Antibody replacements at a charged surface of ribosomal protein bS6

The site on small ribosomal subunit protein bS6 from Myxococcia poses a problem of mixed chemistry. Acidic and basic side chains lie close together along a helix and its neighboring loops, with a strand at one edge and few hydrophobic groups. An antibody Fv has to fit this surface while compensating the polar groups it takes out of water. All structures and binding effects described here were computed, and none was measured.

Target sequence: MNLREYETLYILKPDLPDDQVAKLNERLTGVLGREGARILRLDVWGRKKLAYEVRKNPKGLYVHLSYLSQPQVVAEFERNLRVIESVIKYQTIRIADNVDVEERLRRQEAEDRLRAAEEARRAAEGPKVTESISETSEDNPREARSQKTSDSEAGEGRKDEAEFEGRKED

Starting Fv: VH: QVQLKESGPGLVAPSQSLSITCTVSGFSLTGYGVSWIRQPPGKGLEWLGVIWTLGKTKYNSAFLSRLSISKDNSKSQVFLKMNSLQTDDTAIYYCVRDDYFTLDVWGAGTTVTVSS VL: DVLMTQTPLSLPVSLGDQASISCRSSQSLLDYNGISLLEWYLQKPGQSPQLLIYKASNRASGVPDRFSGSGSGTDFTLKINRVEAEDLGLYYCFQNLRSPYTFGGGTKLEIK

Predicted structure:
Amino acid sequence: MNLREYETLYILKPDLPDDQVAKLNERLTGVLGREGARILRLDVWGRKKLAYEVRKNPKGLYVHLSYLSQPQVVAEFERNLRVIESVIKYQTIRIADNVDVEERLRRQEAEDRLRAAEEARRAAEGPKVTESISETSEDNPREARSQKTSDSEAGEGRKDEAEFEGRKED
Amino acid sequence: QVQLKESGPGLVAPSQSLSITCTVSGFSLTGYGVSWIRQPPGKGLEWLGVIWTLGKTKYNSAFLSRLSISKDNSKSQVFLKMNSLQTDDTAIYYCVRDDYFTLDVWGAGTTVTVSS
Amino acid sequence: DVLMTQTPLSLPVSLGDQASISCRSSQSLLDYNGISLLEWYLQKPGQSPQLLIYKASNRASGVPDRFSGSGSGTDFTLKINRVEAEDLGLYYCFQNLRSPYTFGGGTKLEIK
């Protein structure tokens, strides 16, 4: 099965209560799941200052979502983001084409297990070992080379899609 | 056709654990959450908790210490486990499709009686 | 916790009557976008509950138009314009704004 890998960053109003953030993330992951996407990871990055105000908000709550889907699913997902008032900004990039879904999912599972094991080691060891580290704070964004736009589909919005797919709600 | 079906033990002794399996069909657990709700005899409905599409759970704080919800997407099954049962845990237990903001499709329920 | 108070507890009617059931919440049910997260359910005798109304006033698919929901914030009403035999049973309101999500105590719609 051939899907593409996408990442969507969306920014929420900073005063949205945590329970409502969780419900919104469930709504959005539900949209993707019902359209046949496979979600790799959802991360709430936290509330951050914006480089400029967006809809009069100097801060925003950042959520990062990585998934595998057909391109038309992205259009439907972004349509859902556009109509949600508490979503103040979003951007999607295409990370890869022609992805082997089962292999990519196995790789994600392996990464998740490694992350969980590392967190468990840190919790168990505490700071009792070694001072050998003046490890710099490295940040993960050094992977930024994949900032190329999702192409995407130039002119896509008008090719629509899926108003029929979204009908399940009623 | 969307369906949820609960399968539980029927009778459980006090202080023991309850395990109920909800088997779903007609929809994917990657697209919908599932809530658990119970109804004691002659009483109203009580929300117990939910499991969301990515496996995150939320519990009613009254049950937080003894309730666990998990799922297996590939088997289309959701599991409820509740420890330390007492007689007032006697109820019909429902699993319910949760399309965030609505509990739109309910199982038929399974009766659990806690009695010595 | 959000307390949901339904009145009346029991509502005896004749077929064809209008019926009105009240639900009051101890806190506002308006979400961040101004939508009231209040639902109504009917549990017919011997059956599991079924969704009638969501977001205070929207009828679920297949629900007859003799059912209508109204209200906002803390005060909500379910109306049934012409009660039919299949409308008899227990009615519950439900809030899903704040965990733990909570039901009202129920109103029994029954024949006089």
């Amino acid at each position: 099965m051939n899907l593409r890998e996408y990442e969507t960053l969306y920014i929420l109003k900073p005063d949205l209560p945590d329970d409502q953030v969780a419900k919104l993330n469930e709504r959005l992951t539900g949209v993707l799941g019902r359209e046949g996407a496979r979600i790799l990871r959802l991360d709430v990055w936290g509330r951050k200052k914006l480089a400029y105000e967006v809809r009069k908000n100097p801060k925003g709550l950042y959520v990062h979502l990585s998934y595998l889907s057909q391109p038309q699913v992205v259009a439907e997902f972004e349509r859902n983001l556009r109509v949600i008032e508490s979503v103040i900004k979003y951007q999607t990039i295409r990370i890869a084409d022609n992805v082997d879904v089962e292999e990519r999912l196995r790789r994600q599972e392996a990464e998740d297990r490694l992350r969980a094991a590392e967190e468990a080691r840190r919790a168990a060891e505490g700071p009792k070992v070694t001072e050998s580290i003046s490890e710099t704070s490295e940040d993960n964004p050094r992977e930024a080379r994949s900032q190329k736009t999702s192409d995407s589909e130039a002119g896509e919005g008008r090719k629509d899609e899926a108003e029929f797919e979204g009908r399940k709600e009623d | 056709q969307v369906q949820l079906k609960e399968s539980g033990p029927g009778l459980v002794a006090p202080s023991q654990s309850l395990s109920i399996t909800c088997t779903v069909s007609g929809f994917s657990l990657t697209g919908y959450g599932v809530s658990w709700i119970r109804q004691p005899p002659g009483k109203g409905l009580e929300w117990l908790g939910v499991i969301w599409t990515l496996g995150k759970t939320k519990y009613n704080s009254a049950f937080l210490s003894r309730l666990s919800i998990s799922k297996d997407n590939s088997k289309s099954q959701v599991f409820l486990k509740m420890n330390s049962l007492q007689t007032d845990d006697t109820a019909i237990y429902y699993c319910v499709r949760d399309d965030y903001f609505t509990l739109d499709v309910w199982g038929a329920g399974t009766t659990v009686t806690v009695s010595s | 916790d959000v307390l949901m108070t339904q009145t009346p507890l029991s509502l005896p009617v004749s077929l064809g009557d209008q019926a009105s059931i009240s639900c009051r919440s101890s806190q506002s049910l308006l979400d961040y976008n101004g939508i009231s997260l209040l639902e109504w359910y009917l549990q017919k005798p011997g059956q599991s509950p079924q969704l009638l109304i969501y977001k205070a006033s929207n009828r679920a698919s297949g629900v007859p138009d003799r059912f209508s929901g109204s209200g906002s914030g803390t005060d909500f009403t379910l109306k049934i314009n012409r009660v039919e035999a299949e409308d008899l049973g227990l009615y519950y309101c439900f809030q899903n704004l704040r965990s733990p999500y909570t039901f009202g105590g129920g109103t029994k719609l029954e024949i006089k």

H: and L: mark heavy and light chain residues, and residues without a prefix belong to the target. Numbering is sequential along each chain and follows no antibody scheme. A script chose the replacements, and each candidate was compared with its parent, the best design up to that point.

Candidate 1 combined L:L97→F + L:Y101→Q in CDR-L3. The leucine had grazed D19 and Q20, while the tyrosine hydrogen-bonded to D19 and lay against K23. The pair was predicted to weaken binding greatly. No reliable pose emerged, so the new contacts are unknown. Glutamine may have been unable to replace the tyrosine's reach and flat face, or phenylalanine may have crowded the loop.

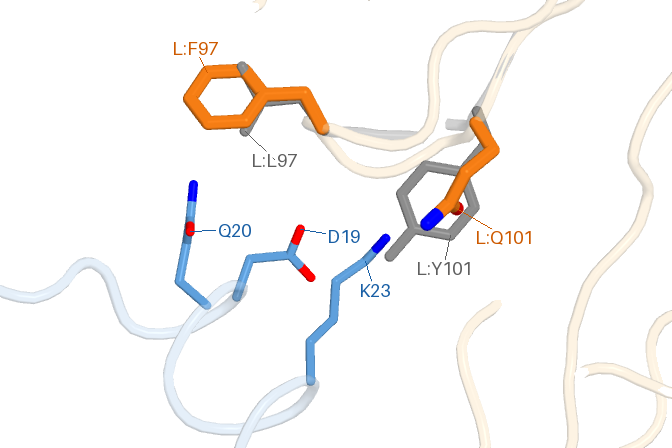
L:L97→F + L:Y101→Q overlaid on the parent's pose near D19, Q20 and K23, with old side chains in gray, new ones in orange and target residues in blue. The close-ups each come from a single predicted structure, whose polar contacts are dashed; only those that persist from model to model count as bonds in the text.

Candidate 2 carried L:N96→F, at a CDR-L3 asparagine that made a backbone hydrogen bond with K23. It was far inferior by the score and could not be placed confidently on the target. A backbone bond can in principle survive a change of side chain, so the large ring may have disturbed the loop shape that presented it.

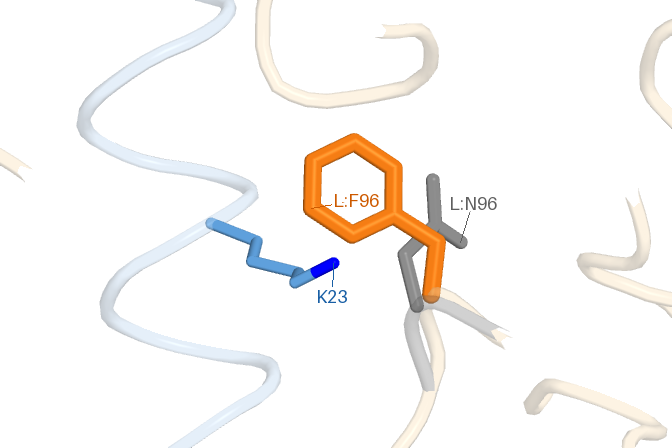
L:N96→F overlaid on the parent's pose beside K23.

Candidate 3 joined H:Y32→L + L:S99→R. The CDR-H1 tyrosine had packed against R34, and the CDR-L3 serine had only brushed D19. This design underperformed badly in silico and left the pose uncertain. Losing an aromatic partner for R34 could have been costly, as could fitting arginine into a serine's space, even near an acid. The two effects could not be separated.

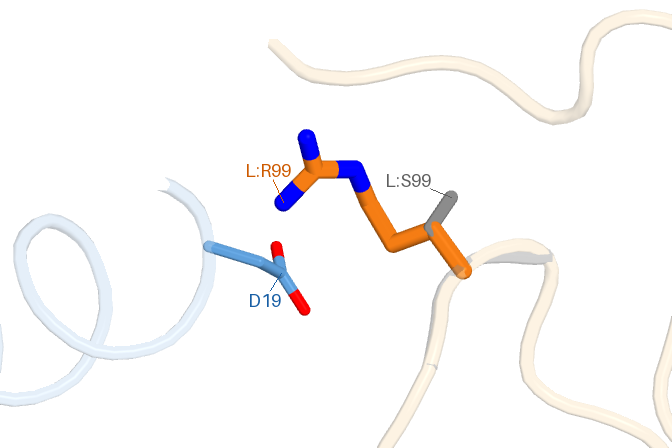
L:S99→R overlaid on the parent's pose near D19.

Candidate 4 introduced H:F101→E in CDR-H3, where the phenylalanine had no persistent target contact. The modelled interaction got much stronger, and this became the parent. The glutamate made no persistent contact either, although L:Y32 gained a backbone hydrogen bond with Q20. Direct contacts therefore explain little of the gain. A negative charge in the vicinity of K23 and R27 may have helped at a distance, or the loop may have settled differently without the ring.

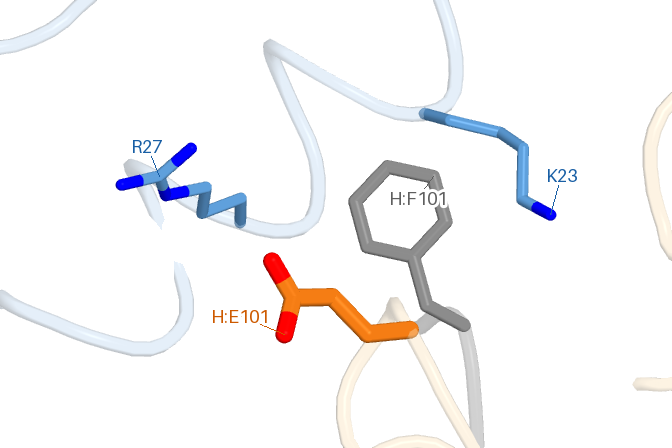
H:F101→E with target residues K23 and R27.

Candidate 5 made H:T53→K in CDR-H2. The threonine had hydrogen-bonded to E26 and T29, with a further backbone bond to E26. The replacement was predicted to be severely damaging, and no dependable pose was found. Although lysine complements glutamate in charge, it is long and lacks a hydroxyl, so it probably could not reproduce these short bonds close against the helix.

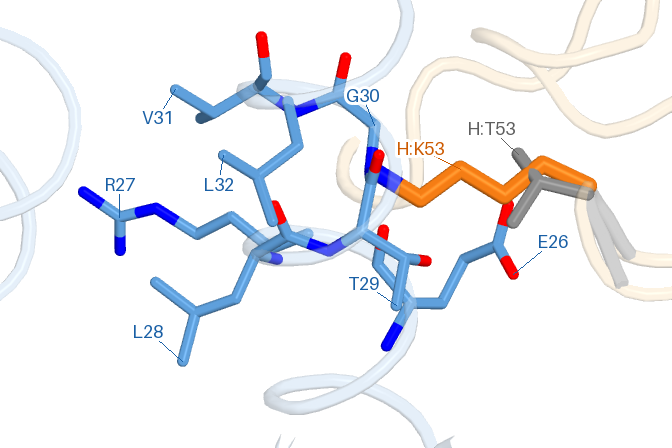
H:T53→K overlaid on the parent's pose beside the stretch from E26 to L32, including T29.

Candidate 6 placed H:T30→F in CDR-H1, where threonine had made only glancing contact with T29, G30 and G33. It outperformed the parent in silico and was carried forward. The phenylalanine packed against R38 on the strand. Arginine offers a flat guanidinium group and an aliphatic stem, both suitable partners for a ring, and the longer reach plausibly turned a marginal position into a useful one.

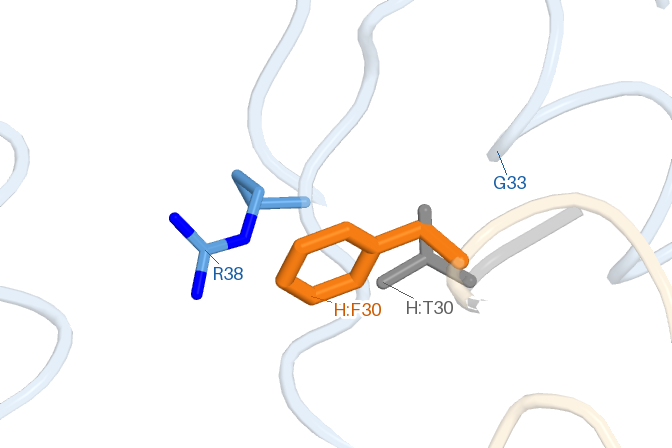
H:T30→F with G33 and R38.

Candidate 7 paired H:G31→L + H:Y100→D. The CDR-H1 glycine had formed a backbone hydrogen bond with R34, and the CDR-H3 tyrosine had rested on E26 and R27. The modelled interaction became much weaker, with no trustworthy pose. Leucine may have obstructed the close approach that glycine allowed, and aspartate may have been uncomfortable beside E26, but neither was tested alone.

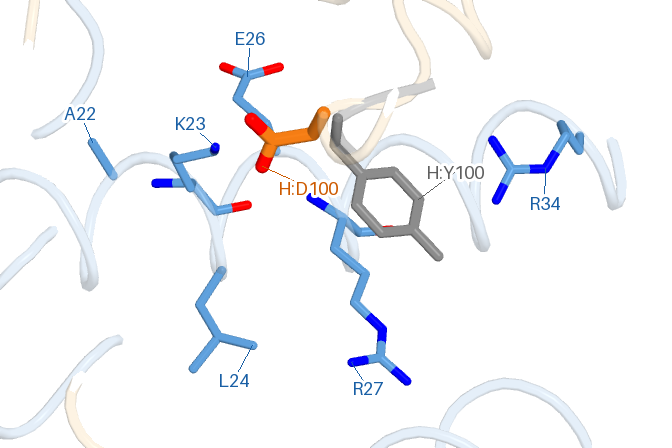
H:Y100→D overlaid on the parent's pose near K23, E26, R27 and R34.

Candidate 8 had L:N33→D, at a CDR-L1 asparagine that hydrogen-bonded to S86. The replacement was predicted to be tolerated, with no real gain, and the parent stayed. Aspartate kept the S86 bond and also lay against E85. Its similar size and ability to accept a hydrogen bond probably sufficed, and the added charge had no evident net effect.

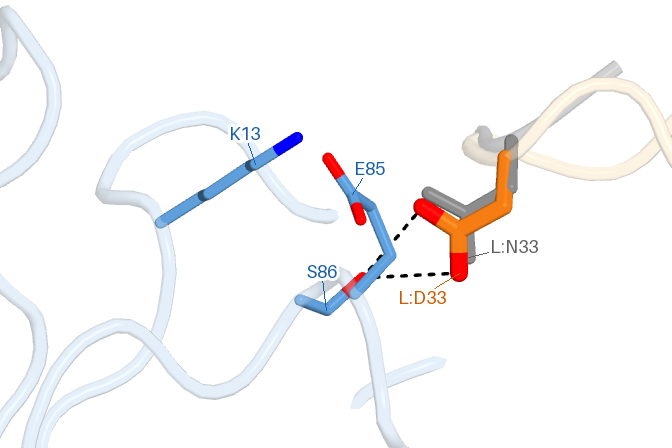
L:N33→D with K13, E85 and S86.

Candidate 9 tested H:W52→Y, exchanging the CDR-H2 tryptophan that packed against E26. It was level with the parent by the score and was not adopted. The pose shifted, but tyrosine covered E26 as well, suggesting that either aromatic side chain could supply this contact.

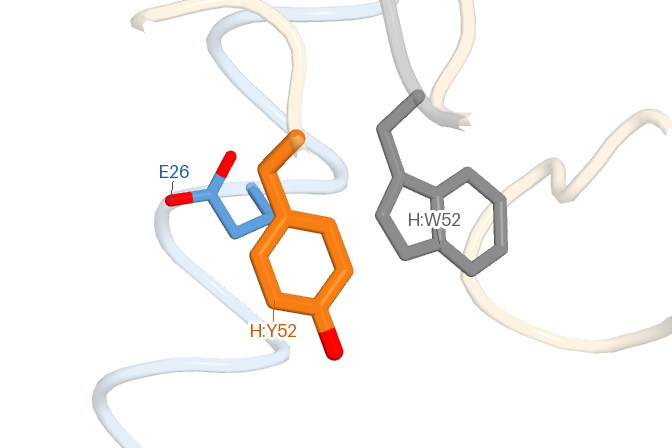
H:W52→Y beside E26.

Candidate 10 combined H:F30→S + H:G55→L. The phenylalanine had packed against R38, whereas the CDR-H2 glycine had no lasting target contact. Together they were predicted to weaken binding. Serine fell back to skimming T29, G30 and G33, and the new leucine found no steady partner. The pose moved, bringing H:L54 against E26. Loss of the R38 contact fits the earlier benefit of phenylalanine, although replacing the glycine may also have contributed.

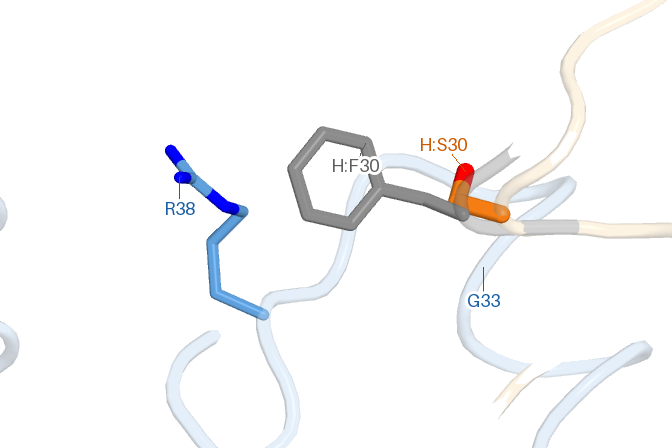
H:F30→S with G33 and R38.

Candidate 11 brought together H:W52→Y + H:L54→V in CDR-H2. The tryptophan had covered E26, and the leucine had packed against T29 and I39. This design was superior by the score and became the parent. Both new residues kept those partners in a shifted pose. Backbone hydrogen bonds appeared between H:G33 and E26, as in the starting design, and between H:Y100 and K23, while L:Y32 lost contact with P17. The smaller side chains may have let the heavy chain sit closer to the helix. Since tyrosine alone had been neutral, the gain came either from valine or from the combination.

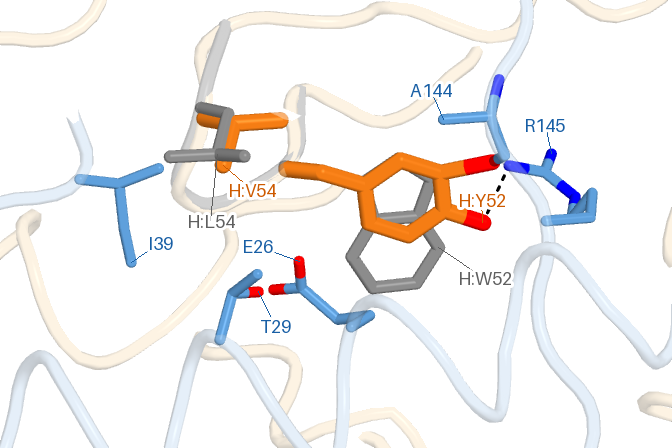
H:W52→Y + H:L54→V near E26, T29 and I39, with the earlier binder overlaid on the new pose.

Candidate 12 carried H:Y100→D + L:D31→R. The tyrosine had packed on E26 and R27 and made a backbone bond with K23, while the CDR-L1 aspartate had lightly touched Q20. The candidate underperformed its parent in silico. H:D100 retained the tyrosine's contacts, and L:R31 packed against Q20 but came close to the like charge of R27. In the altered pose, L:Y32 gave up packing on K13 and D15 and leaned on Q20. Repulsion from R27 is a plausible cause, though the smaller, acidic side chain beside E26 could share responsibility.

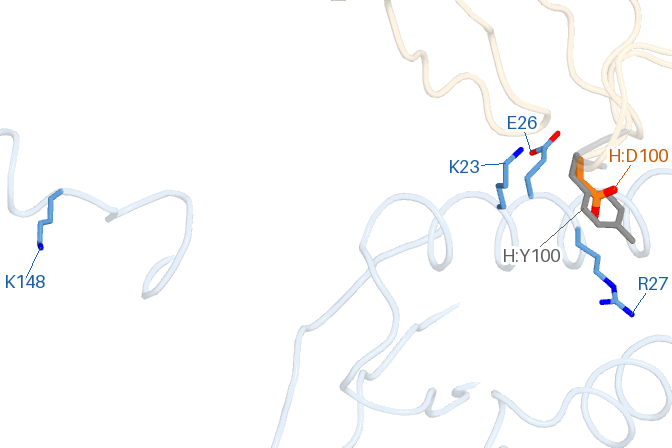
H:Y100→D with K23, E26, R27 and K148.

Candidate 13 reversed a charge with L:K55→E, at a CDR-L2 position lacking any stable target contact. Predicted binding was essentially unchanged, and the parent was kept. The pose shifted, yet glutamate found no regular partner, so charge here seemed to matter little.

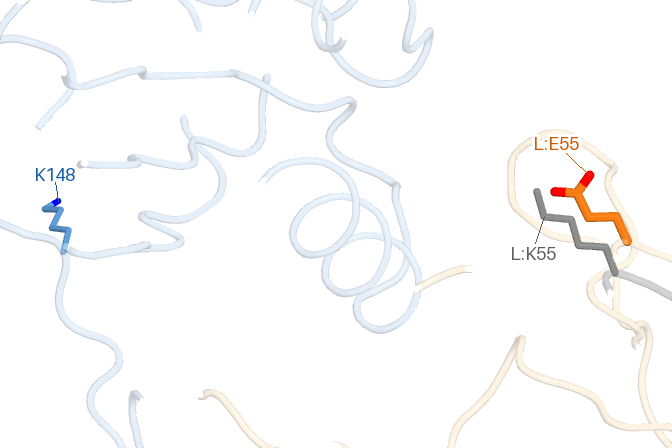
L:K55→E with target residue K148.

Candidate 14 made L:Y32→A in CDR-L1. The tyrosine had packed against K13, D15 and L16, hydrogen-bonded to D15 and formed a backbone bond with Q20. The replacement was predicted to be tolerated, though it did not displace the parent. The pose shifted and only the Q20 backbone bond remained. The contacts do not explain why so much could be lost so cheaply, but the ring evidently added little net benefit in the model.

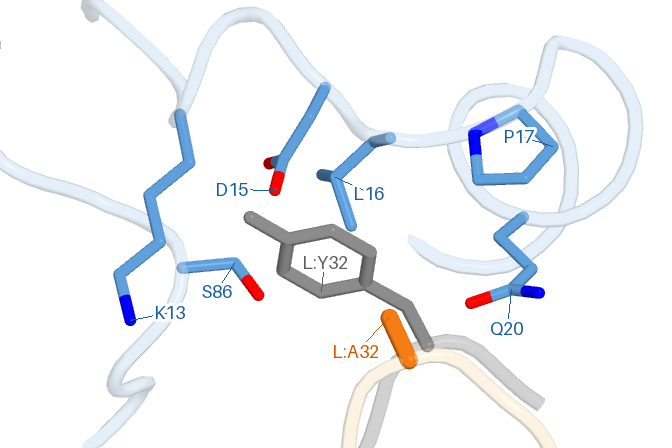
L:Y32→A with K13, D15, L16, P17, Q20 and S86.

The best design overall was candidate 11, which differed from the start by H:T30→F + H:W52→Y + H:L54→V + H:F101→E. It was far superior to the starting Fv by the score, and its interface was predicted with confidence.

Final Fv: VH: QVQLKESGPGLVAPSQSLSITCTVSGFSLFGYGVSWIRQPPGKGLEWLGVIYTVGKTKYNSAFLSRLSISKDNSKSQVFLKMNSLQTDDTAIYYCVRDDYETLDVWGAGTTVTVSS VL: DVLMTQTPLSLPVSLGDQASISCRSSQSLLDYNGISLLEWYLQKPGQSPQLLIYKASNRASGVPDRFSGSGSGTDFTLKINRVEAEDLGLYYCFQNLRSPYTFGGGTKLEIK

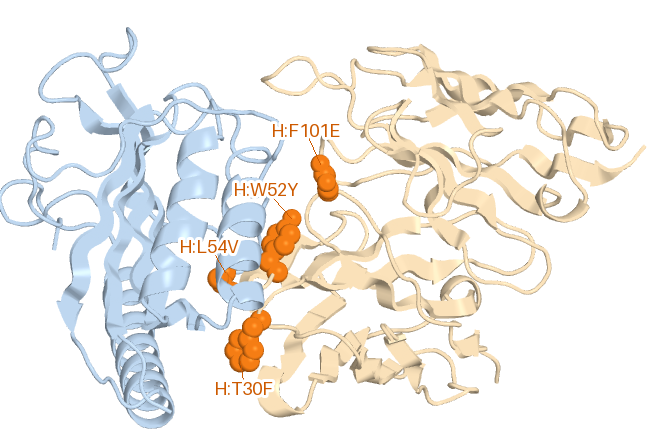
The final complex, with the target in pale blue, the binder in pale orange and side chains that differ from the start as orange spheres.

The predictions favored a binder anchored on the helix around E26, with a short hydroxyl side chain at H:53 bonding to E26 and T29, an aromatic at H:52, and a compact hydrophobic residue at H:54 against T29 and I39. They also favored an aromatic at H:30 reaching R38, and glutamate over phenylalanine at H:101, the largest single gain despite its lack of steady contact. The best model retained H:G31 and H:Y32 at R34, H:Y100 across E26 and R27, H:K58 in a salt bridge with D19, and L:N96 bonded to K23. Of these, only L:N96 was varied alone.

The replacements to avoid, as predicted, were lysine at H:53 and phenylalanine at L:96. Evidence from paired replacements also argued, less firmly, against added bulk at H:31, L:97 or L:99, removal of the rings at H:32, H:100 or L:101, and positive charge near R27. L:32, L:33 and L:55 each accepted the replacement tried, without a predicted reward.